An antibody Fv against ferredoxin:thioredoxin reductase

The target is ferredoxin:thioredoxin reductase from Spirochaetota, in a sequence that may be one domain of the protein: MTDRTEEQTNQFIRKVAEKRGWVPNPDAAFVESLAEGLTVNVNRYGYYLCPCRDGEGNRSDDTDIVCPCAYAAQDIREYGQCFCGLFLSPEKGRDNPEVAQIPERRYRQS
The binder is an antibody Fv, numbered sequentially along each chain, and the first reference is: VH: EVQLQQSGTVLARPGASVKMSCEASGYTSKFDQMHWVKQRPGQGLEWIGAILPVIGITSYIQKFKGKAKLTAVTSTTSVYMELSSLTNEDSAVYYCTLVRQKHFEIYWGQGTLVTVSA VL: EIVLTQSPVTLSVTPGDSVSLSCRASRDVRNLYHWFQQTSHESPRLLIKYISELMSGIPSRFSGSGSGTDFTLSINSVETEDFGMYFCQQMRQRRSTFGGGTKLEIK

The predicted pose of the binder on its target:
Amino acid sequence: MTDRTEEQTNQFIRKVAEKRGWVPNPDAAFVESLAEGLTVNVNRYGYYLCPCRDGEGNRSDDTDIVCPCAYAAQDIREYGQCFCGLFLSPEKGRDNPEVAQIPERRYRQS
Amino acid sequence: EVQLQQSGTVLARPGASVKMSCEASGYTSKFDQMHWVKQRPGQGLEWIGAILPVIGITSYIQKFKGKAKLTAVTSTTSVYMELSSLTNEDSAVYYCTLVRQKHFEIYWGQGTLVTVSA
Amino acid sequence: EIVLTQSPVTLSVTPGDSVSLSCRASRDVRNLYHWFQQTSHESPRLLIKYISELMSGIPSRFSGSGSGTDFTLSINSVETEDFGMYFCQQMRQRRSTFGGGTKLEIK
């Protein structure tokens, strides 16, 4: 299987943002590093595993943390950013694009 | 030419806590990961955990959850490891490493010796 | 958790001998597998990344090979500076692991 390139990952990021109504983080160096992490993961595991979380290394256990993770929409609504800080709301992207660590939603109980 | 400088030797008593540091110099990316490795005298290497300093996200192997705590003060240049509830089993050299994703490279610090004795 | 088993535990040789060190993984790690050298009183250093890619500045007498779960580090014509510990590491999972190490010592 031919390895994915960082340019292919950058295209994926842009397509996800466009489809979901999000914007990529405007810090180009930050996005470049996350794209590197995503590219390593897709070539290592066969899917775009979140570079900011520990996965199990198989798709069935990692489904909720394949980029964009299952929690991104709720995190962006609540905090303006997803967990990794790769995607922002349009408002946060314009007004205050600085990202910070946000609470992990993956294991929350209600 | 990344260089990692670790803090000096620690002498501690059982039950205490110790906090050690690792500072990167030279060209670094704020997205490089910092890993920590334990080596007891005459023994092999044990991976402890990792931190992505820019966001503060950590990962630990199960054995070290609750024993080790990784933190960062500034984005990619300094990280810390705190070991709690020290026992003789914690006497070891602790290395920090910087794992560069682009052009994959691993840099090692010089190690910090921790000695736990009554 | 992926277990790496290195063999032999100790290998005693004379300078000039050629040797092979084995590392076996409990499951497939693809090419996400590295070799480190540690001589006395020094931090480990990366010798070979991704099974067979020799790091810059490492002598050509070192080479790596393998596939699947069975990996080998070869040293052609051991020199006195080569004595020490050798470790393999897998990074298939982010929570990585090391092999137990092989001590290369002078006979």
Nobody has measured binding here; the structures and the effects of every swap are computed by a structure prediction model.

1. What happens if VH Ile55Thr, in CDR-H2, is combined with VL Leu32Met, in CDR-L1? The pair is predicted to bind worse than the reference, which stays as it is. In the reference, VH Ile55 lies against target Phe30, Cys52 and Cys84, while VL Leu32 rests on target Arg44. The model gives no trustworthy placement for the variant, so its new contacts can't be read. Threonine is more polar than isoleucine, which may suit that mostly nonpolar patch less well, but the trial can't say which swap does the damage.

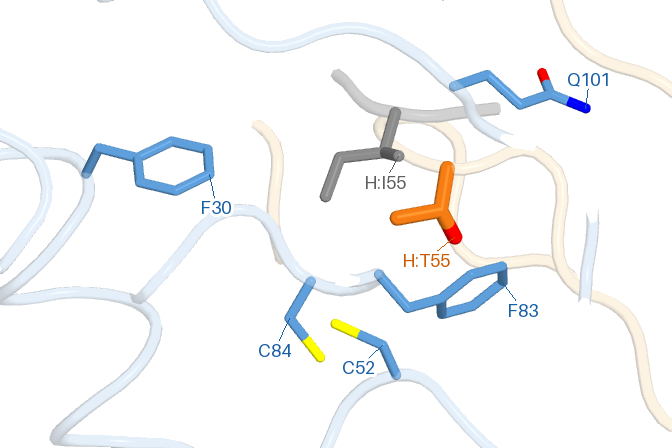
VH Ile55Thr beside target Phe30, Cys52, Phe83, Cys84 and Gln101, with the old side chain in gray, the new one in orange and the target in blue. Each close-up shows one of several predicted models, with close polar atoms joined by dashes; the text goes by what most predictions agree on, which may be fewer bonds.

2. Staying in CDR-H2, what does VH Ile57Pro do? It is predicted to be helpful, a plain gain, and the variant becomes the new reference. Isoleucine packs against target Phe83 before the swap, and proline packs against the same residue after it. Proline is smaller but still nonpolar, which probably lets it keep this aromatic neighbor. Why it should do better than isoleucine, the contacts don't show.

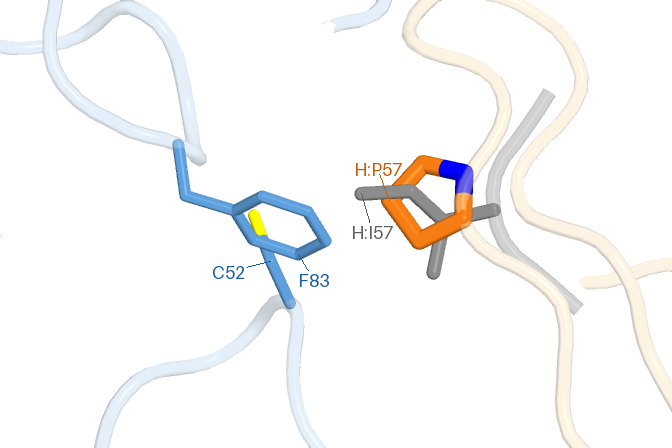
VH Ile57Pro beside target Cys52 and Phe83.

3. Now three swaps at once: VH Phe31Tyr in CDR-H1, VH Ser59Lys in CDR-H2 and VL Tyr50Phe in CDR-L2. Do they help? Together they are expected to reduce affinity by a large margin, and the reference holds. There, VH Phe31 packs on target Ser33, Leu34 and Cys52; VH Ser59 only grazes target Asp54, and VL Tyr50 makes similarly light contact with target Arg44. The variant's pose is too uncertain to show what replaces these. Tyrosine's added hydroxyl may sit poorly where Phe31 was buried, though nothing here separates the three swaps.

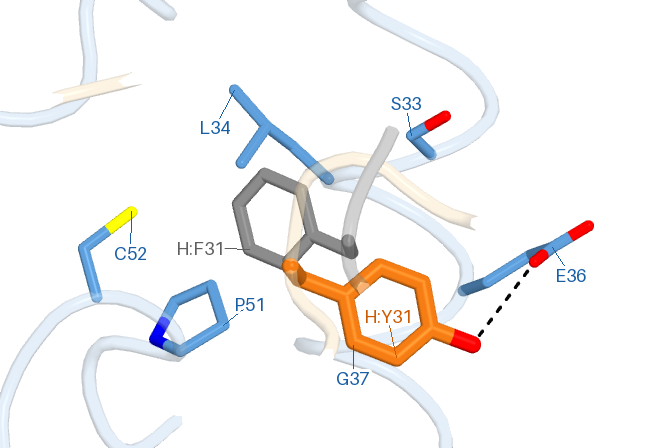
VH Phe31Tyr beside target Ser33, Leu34, Glu36, Gly37, Pro51 and Cys52.

4. What if VH Pro57Gly, VL Leu32Asn and VL Arg95Lys, the last in CDR-L3, go in together? The combination is computed to be strongly unfavorable, so it is set aside. In the reference, Pro57 covers target Phe83 and Leu32 covers target Arg44. Arg95 does more: its backbone hydrogen-bonds to target Asp54, and its side chain packs on Asp54 and forms salt bridges with Asp54 and Glu56. No reliable pose exists for the variant. Lysine keeps the positive charge, but glycine gives up a nonpolar side chain and asparagine brings polarity, so the loss may have several sources.

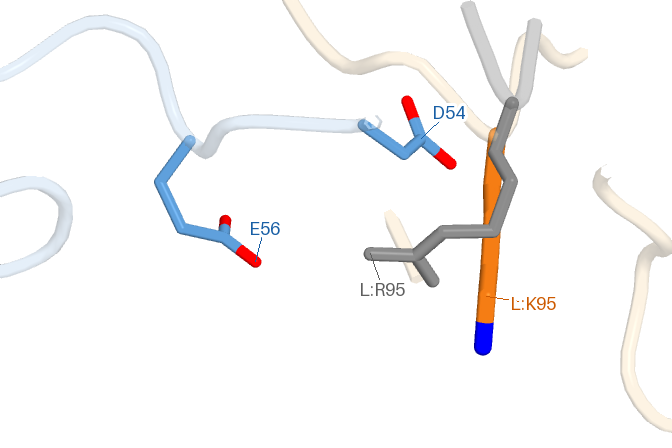
VL Arg95Lys beside target Asp54 and Glu56, with the variant laid onto the earlier design's pose.

5. Can a negative charge be added in CDR-H2 with VH Gly56Asp? It is predicted to be harmless: the computed effect is about nil, and the reference is kept. Gly56 makes only slight contact with target Gln101. Asp56 packs on that residue and also hydrogen-bonds to it, but through the binder's backbone rather than the new acidic group. The extra contact may simply be worth little, a reminder that a longer contact list need not mean a better predicted binder.

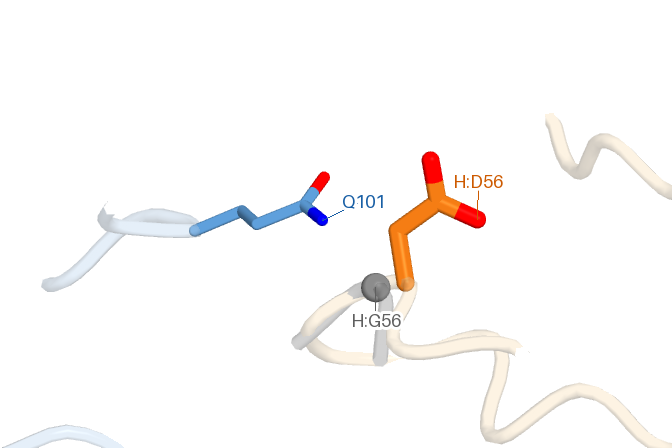
VH Gly56Asp beside target Gln101.

6. Would a large aromatic residue serve better at another CDR-H2 position, with VH Leu52Tyr? The modelled interaction gets much weaker, and the swap is not carried forward. Leu52 packs on the target's own Cys52 in the reference; where Tyr52 would settle is not predicted with any confidence. Tyrosine is bulkier and more polar than leucine, so the space beside that cysteine may not accommodate it.

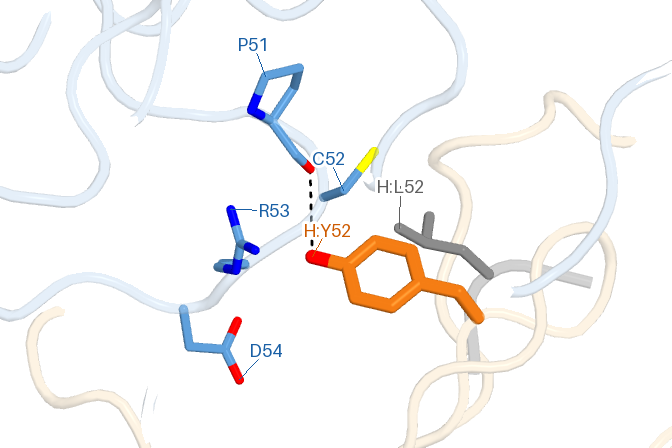
VH Leu52Tyr beside target Pro51, Cys52, Arg53 and Asp54.

7. Then what about a gentler change at the same place, VH Leu52Met? This too is predicted to bind much worse, leaving the reference unchanged. The contact at stake is again the one between Leu52 and target Cys52, and again the variant has no dependable pose. Methionine is nonpolar and close to leucine in size, so bulk and polarity can't account for both results. Perhaps leucine's compact, branched shape matters here, but that is only an inference.

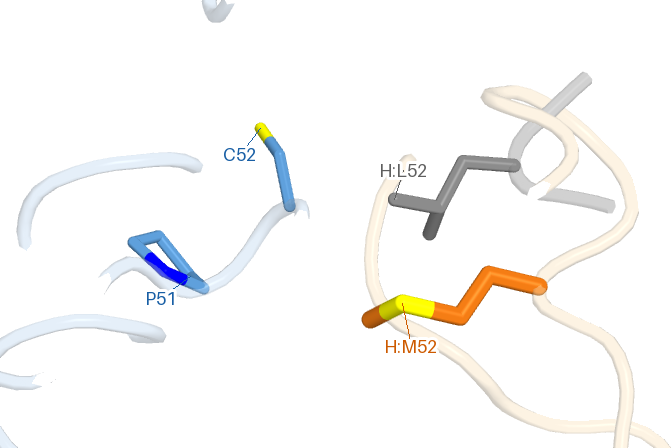
VH Leu52Met beside target Pro51 and Cys52.

8. How much do the light chain's arginines matter? Take VL Arg30Leu in CDR-L1 with VL Arg92Ser and VL Arg95Tyr in CDR-L3. The trio is expected to reduce affinity severely, and the reference survives. Arg30 packs on target Tyr45. Arg92 hydrogen-bonds to Tyr45 through its backbone, while its side chain packs on target Gly57 and hydrogen-bonds to that residue's backbone. Arg95 holds the salt bridges to target Asp54 and Glu56. The variant can't be placed reliably, but neutral tyrosine can't form those salt bridges, which is a likely part of the loss. The shares of the other two swaps remain unknown.

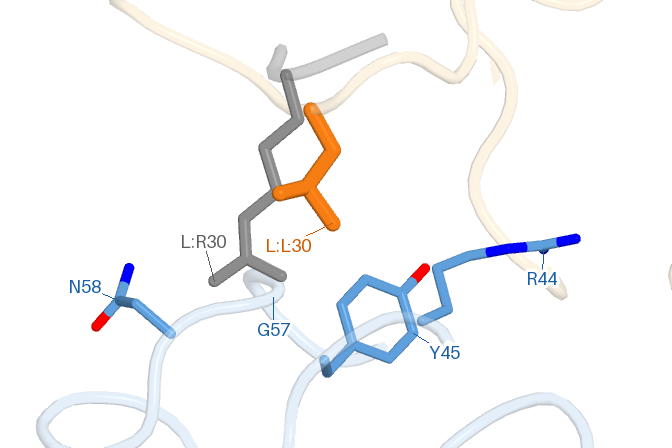
VL Arg30Leu beside target Arg44, Tyr45, Gly57 and Asn58, with the variant laid onto the earlier design's pose.

9. What follows from two swaps to smaller residues, VH Lys30Ser in CDR-H1 and VL Gln93Thr in CDR-L3? The pair is predicted to bind far better, and it becomes the reference. That may surprise, because contacts disappear. Lys30 has a salt bridge with target Asp27 and packs on target Phe30; Ser30 keeps only the packing. Gln93 both hydrogen-bonds to and packs on target Glu56; Thr93 only packs. Elsewhere, VH Gln101 gains a hydrogen bond to target Arg44. That one addition hardly explains so large a gain, and the two swaps are not tested apart.

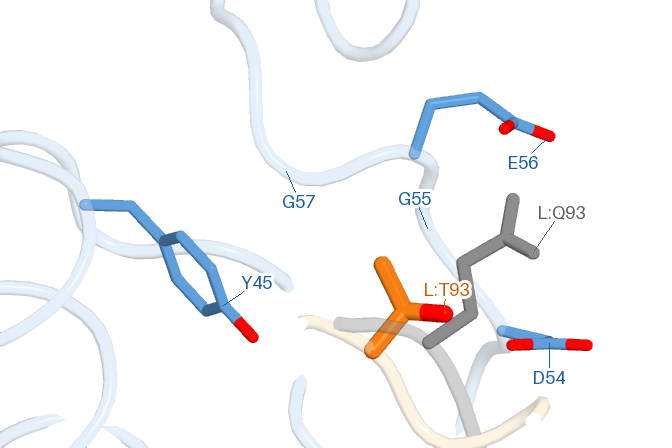
VL Gln93Thr beside target Tyr45, Asp54, Gly55, Glu56 and Gly57.

10. Three heavy-chain swaps come next: VH Gln33Arg in CDR-H1, VH Val54Leu in CDR-H2 and VH Phe104Leu in CDR-H3. Better or worse? As a set they are computed to be favorable, and they are carried forward. Gln33 has no lasting contact with the target, whereas Arg33 forms a salt bridge with target Asp54, as opposite charges would suggest. Val54 merely brushes target Gln101; the larger Leu54 packs on target Phe30. Residue 104 has no steady target contact in either form. Other contacts appear too: VH Ile55 with target Cys84, VL Arg92 with target Gly57, and a hydrogen bond from the VL Met91 backbone to target Tyr45. Credit belongs to the set, not to any one member.

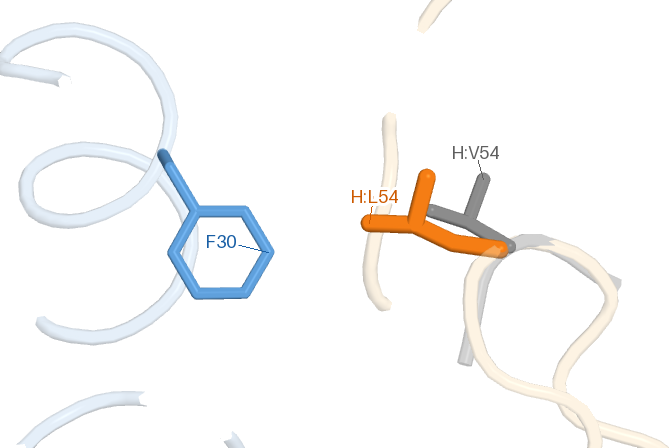
VH Val54Leu beside target Phe30.

11. Target Arg44 is positively charged, so why not offer it an acid, with VH Gln101Glu in CDR-H3? The swap is predicted to be very harmful, and the reference stays. The expected salt bridge does form: Gln101 only skims target Val40 and Arg44, while Glu101 pairs with Arg44. VH Arg33 also gains a hydrogen bond to the backbone of target Pro51. But the light chain loses the Met91 backbone bond to target Tyr45, and Arg94 loses both its side-chain bond to the Pro51 backbone and its backbone-to-backbone bond with target Gly55. The new charge pair may not repay those losses.

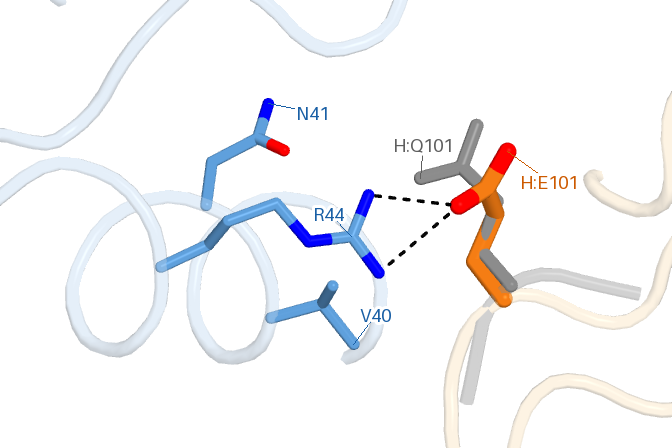
VH Gln101Glu beside target Val40, Asn41 and Arg44.

12. Does isoleucine do any better at position 57 in this newer reference, as VH Pro57Ile? It is predicted to bind much worse, so proline remains. Locally the swap looks like a gain, since Ile57 touches target Cys52 as well as Phe83. Farther away, VH Phe31 no longer packs on target Phe30, VH Lys102 loses its salt bridge with target Glu36, and the Met91 bond to Tyr45 goes. The bulkier side chain may shift the binder slightly, at the cost of contacts elsewhere.

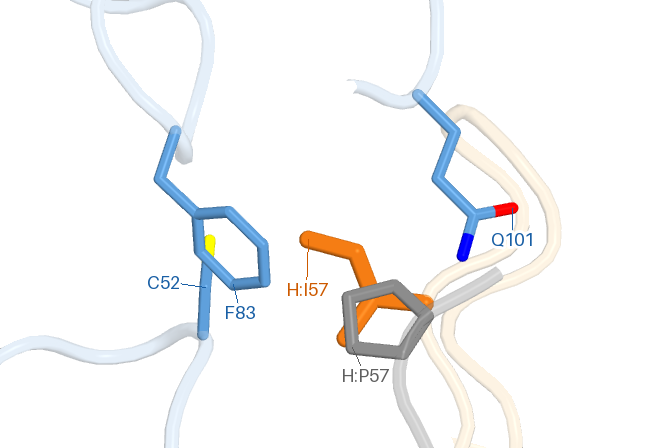
VH Pro57Ile beside target Cys52, Phe83 and Gln101.

13. Might a second change alter that picture, with VH Asp32Asn in CDR-H1 joining VH Pro57Ile? The modelled interaction gets much weaker, and neither swap is kept. Residue 32 has no steady contact with the target as aspartate or as asparagine. Ile57 again reaches both Cys52 and Phe83, and the Met91 bond to Tyr45 is lost again. The isoleucine may well be the main burden, as it does poorly alone, but the effect of Asp32Asn by itself stays unknown.

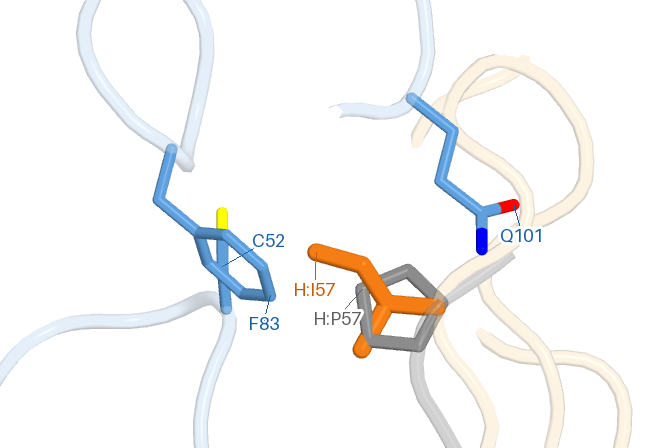
VH Pro57Ile, from the pair with VH Asp32Asn, beside target Cys52, Phe83 and Gln101.

14. What does a ring do in CDR-L1, with VL Leu32His? It is computed to be highly unfavorable, and the reference is untouched. Histidine still packs on target Arg44, just as leucine does. VL Arg92 gains packing on Tyr45, and VL Arg94 gains packing on Pro51 and a hydrogen bond to the backbone of target Cys50. Against that, VH Ile55 leaves Cys84, VH Lys102 loses Glu36, and Met91 loses Tyr45. Perhaps a flat ring fits less well here than leucine's compact side chain.

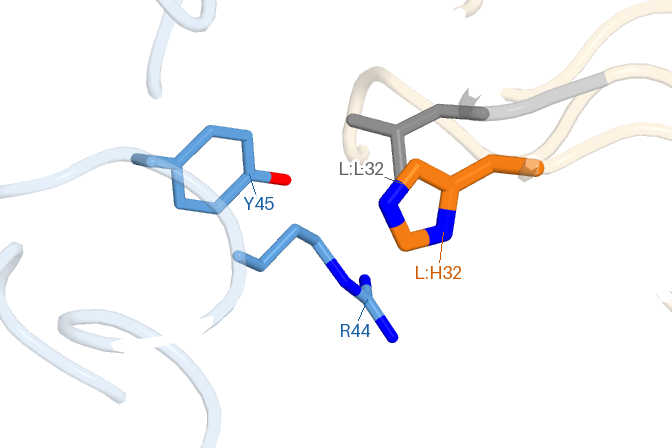
VL Leu32His beside target Arg44 and Tyr45.

15. Suppose VH Pro57Ile and VH Gln101Glu are joined by VL Tyr33Leu in CDR-L1: do they compensate for one another? The trio is predicted to bind worse, and the reference stands. Ile57 adds Cys52 to its Phe83 contact, and Glu101 pairs with Arg44. VL residue 33 has no steady target contact before or after. Yet VH Phe31 loses Phe30, VH Arg33 loses its salt bridge with Asp54, and Met91 loses Tyr45. Local gains may again be outweighed by losses at a distance, and the part played by Tyr33Leu can't be isolated.

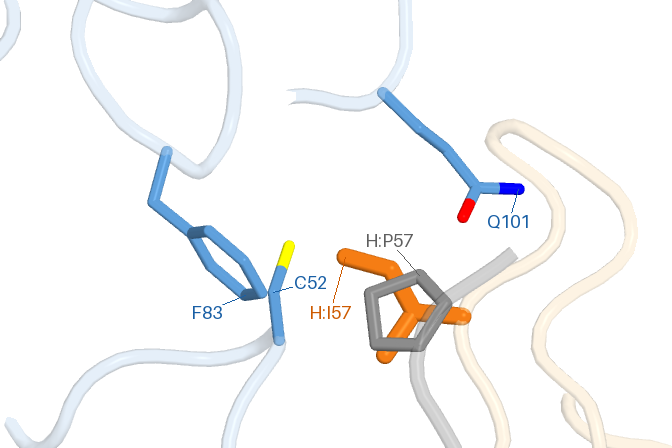
VH Pro57Ile, from the trio with VH Gln101Glu and VL Tyr33Leu, beside target Cys52, Phe83 and Gln101.

16. If histidine's polarity is a concern at VL position 32, does nonpolar phenylalanine, as VL Leu32Phe, avoid the problem? No: it is expected to reduce affinity greatly, and leucine stays. Phe32 also keeps the packing on Arg44. VH Arg33 trades its salt bridge with Asp54 for a hydrogen bond to the Pro51 backbone, while Met91 loses Tyr45 and Arg94 loses its backbone bond with Gly55. Since a nonpolar ring fares badly too, ring size or shape is a likelier cause than polarity alone.

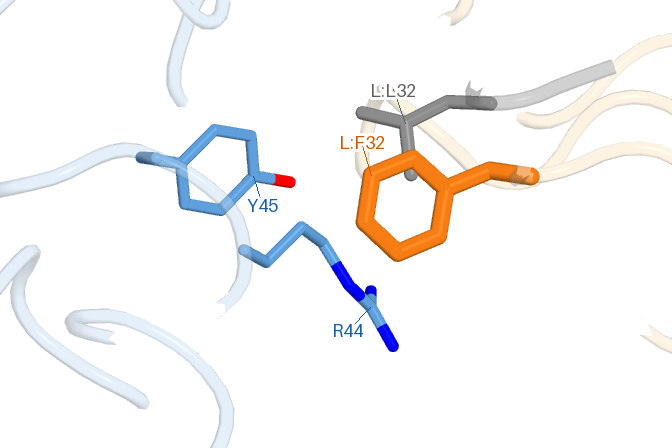
VL Leu32Phe beside target Arg44 and Tyr45.

17. Finally, can the small CDR-H1 serine be made greasier, with VH Ser30Ile? It is predicted to be very harmful, and the reference keeps its serine. Ser30 lightly touches target Ser33; Ile30 packs on Phe30, Ser33 and Leu34. VH Phe31 picks up target Gly37 and Pro51 but gives up Phe30, VH Leu54 gives up Phe30 as well, and VH Ile55 leaves Cys84. The larger side chain may be crowding its neighbors away from Phe30.

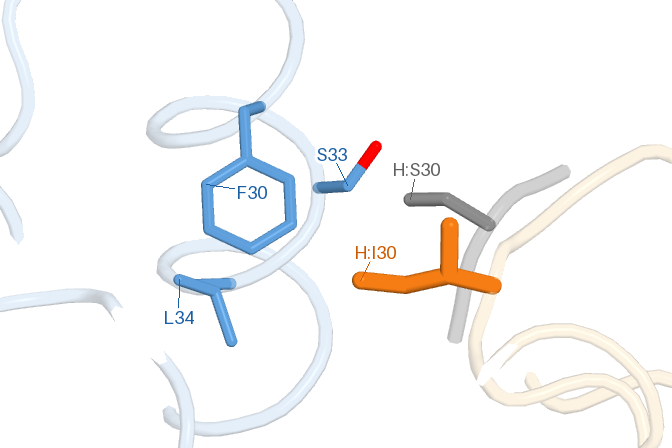
VH Ser30Ile beside target Phe30, Ser33 and Leu34.

The best design overall is therefore the reference set in the tenth trial, and it is predicted to bind far better than the starting Fv: VH: EVQLQQSGTVLARPGASVKMSCEASGYTSSFDRMHWVKQRPGQGLEWIGAILPLIGPTSYIQKFKGKAKLTAVTSTTSVYMELSSLTNEDSAVYYCTLVRQKHLEIYWGQGTLVTVSA VL: EIVLTQSPVTLSVTPGDSVSLSCRASRDVRNLYHWFQQTSHESPRLLIKYISELMSGIPSRFSGSGSGTDFTLSINSVETEDFGMYFCQQMRTRRSTFGGGTKLEIK

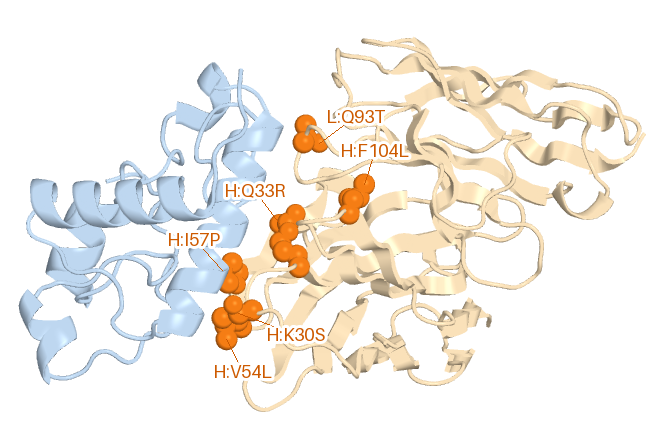
The whole final complex, with the target in pale blue, the binder in pale orange and the side chains that differ from the start as orange spheres.

What, then, does this target want from a binder? The predictions favor a compact nonpolar surface on the heavy chain, set against Phe30, Cys52, Phe83 and Cys84 of the target. VH Leu52 is the clearest case, since both single replacements are computed to be much worse. Proline is favored over isoleucine at VH 57. VH Phe31, Leu54 and Ile55 belong to the same surface, though swaps there are tested only in company. At VH 30 a small serine is preferred to isoleucine, and its advantage over lysine is seen only alongside another swap.

Around the target's acidic Asp54 and Glu56, the predictions favor positive charge, supplied by VL Arg95 and VH Arg33; the evidence for each comes from combined swaps. VH Lys102 plays a similar part near Glu6 and Glu36, but is never itself changed. Beside target Arg44, VL Leu32 is best left alone, because both rings tried there are predicted to do badly.

What should be avoided is judging a swap by its own new contacts. Glutamate at VH 101 gains a salt bridge, and isoleucine at VH 57 or VH 30 gains packing, yet each is predicted to weaken binding as contacts elsewhere fall away. The Met91 backbone bond to Tyr45 is often among those lost, so it is worth checking whenever a new variant is modelled.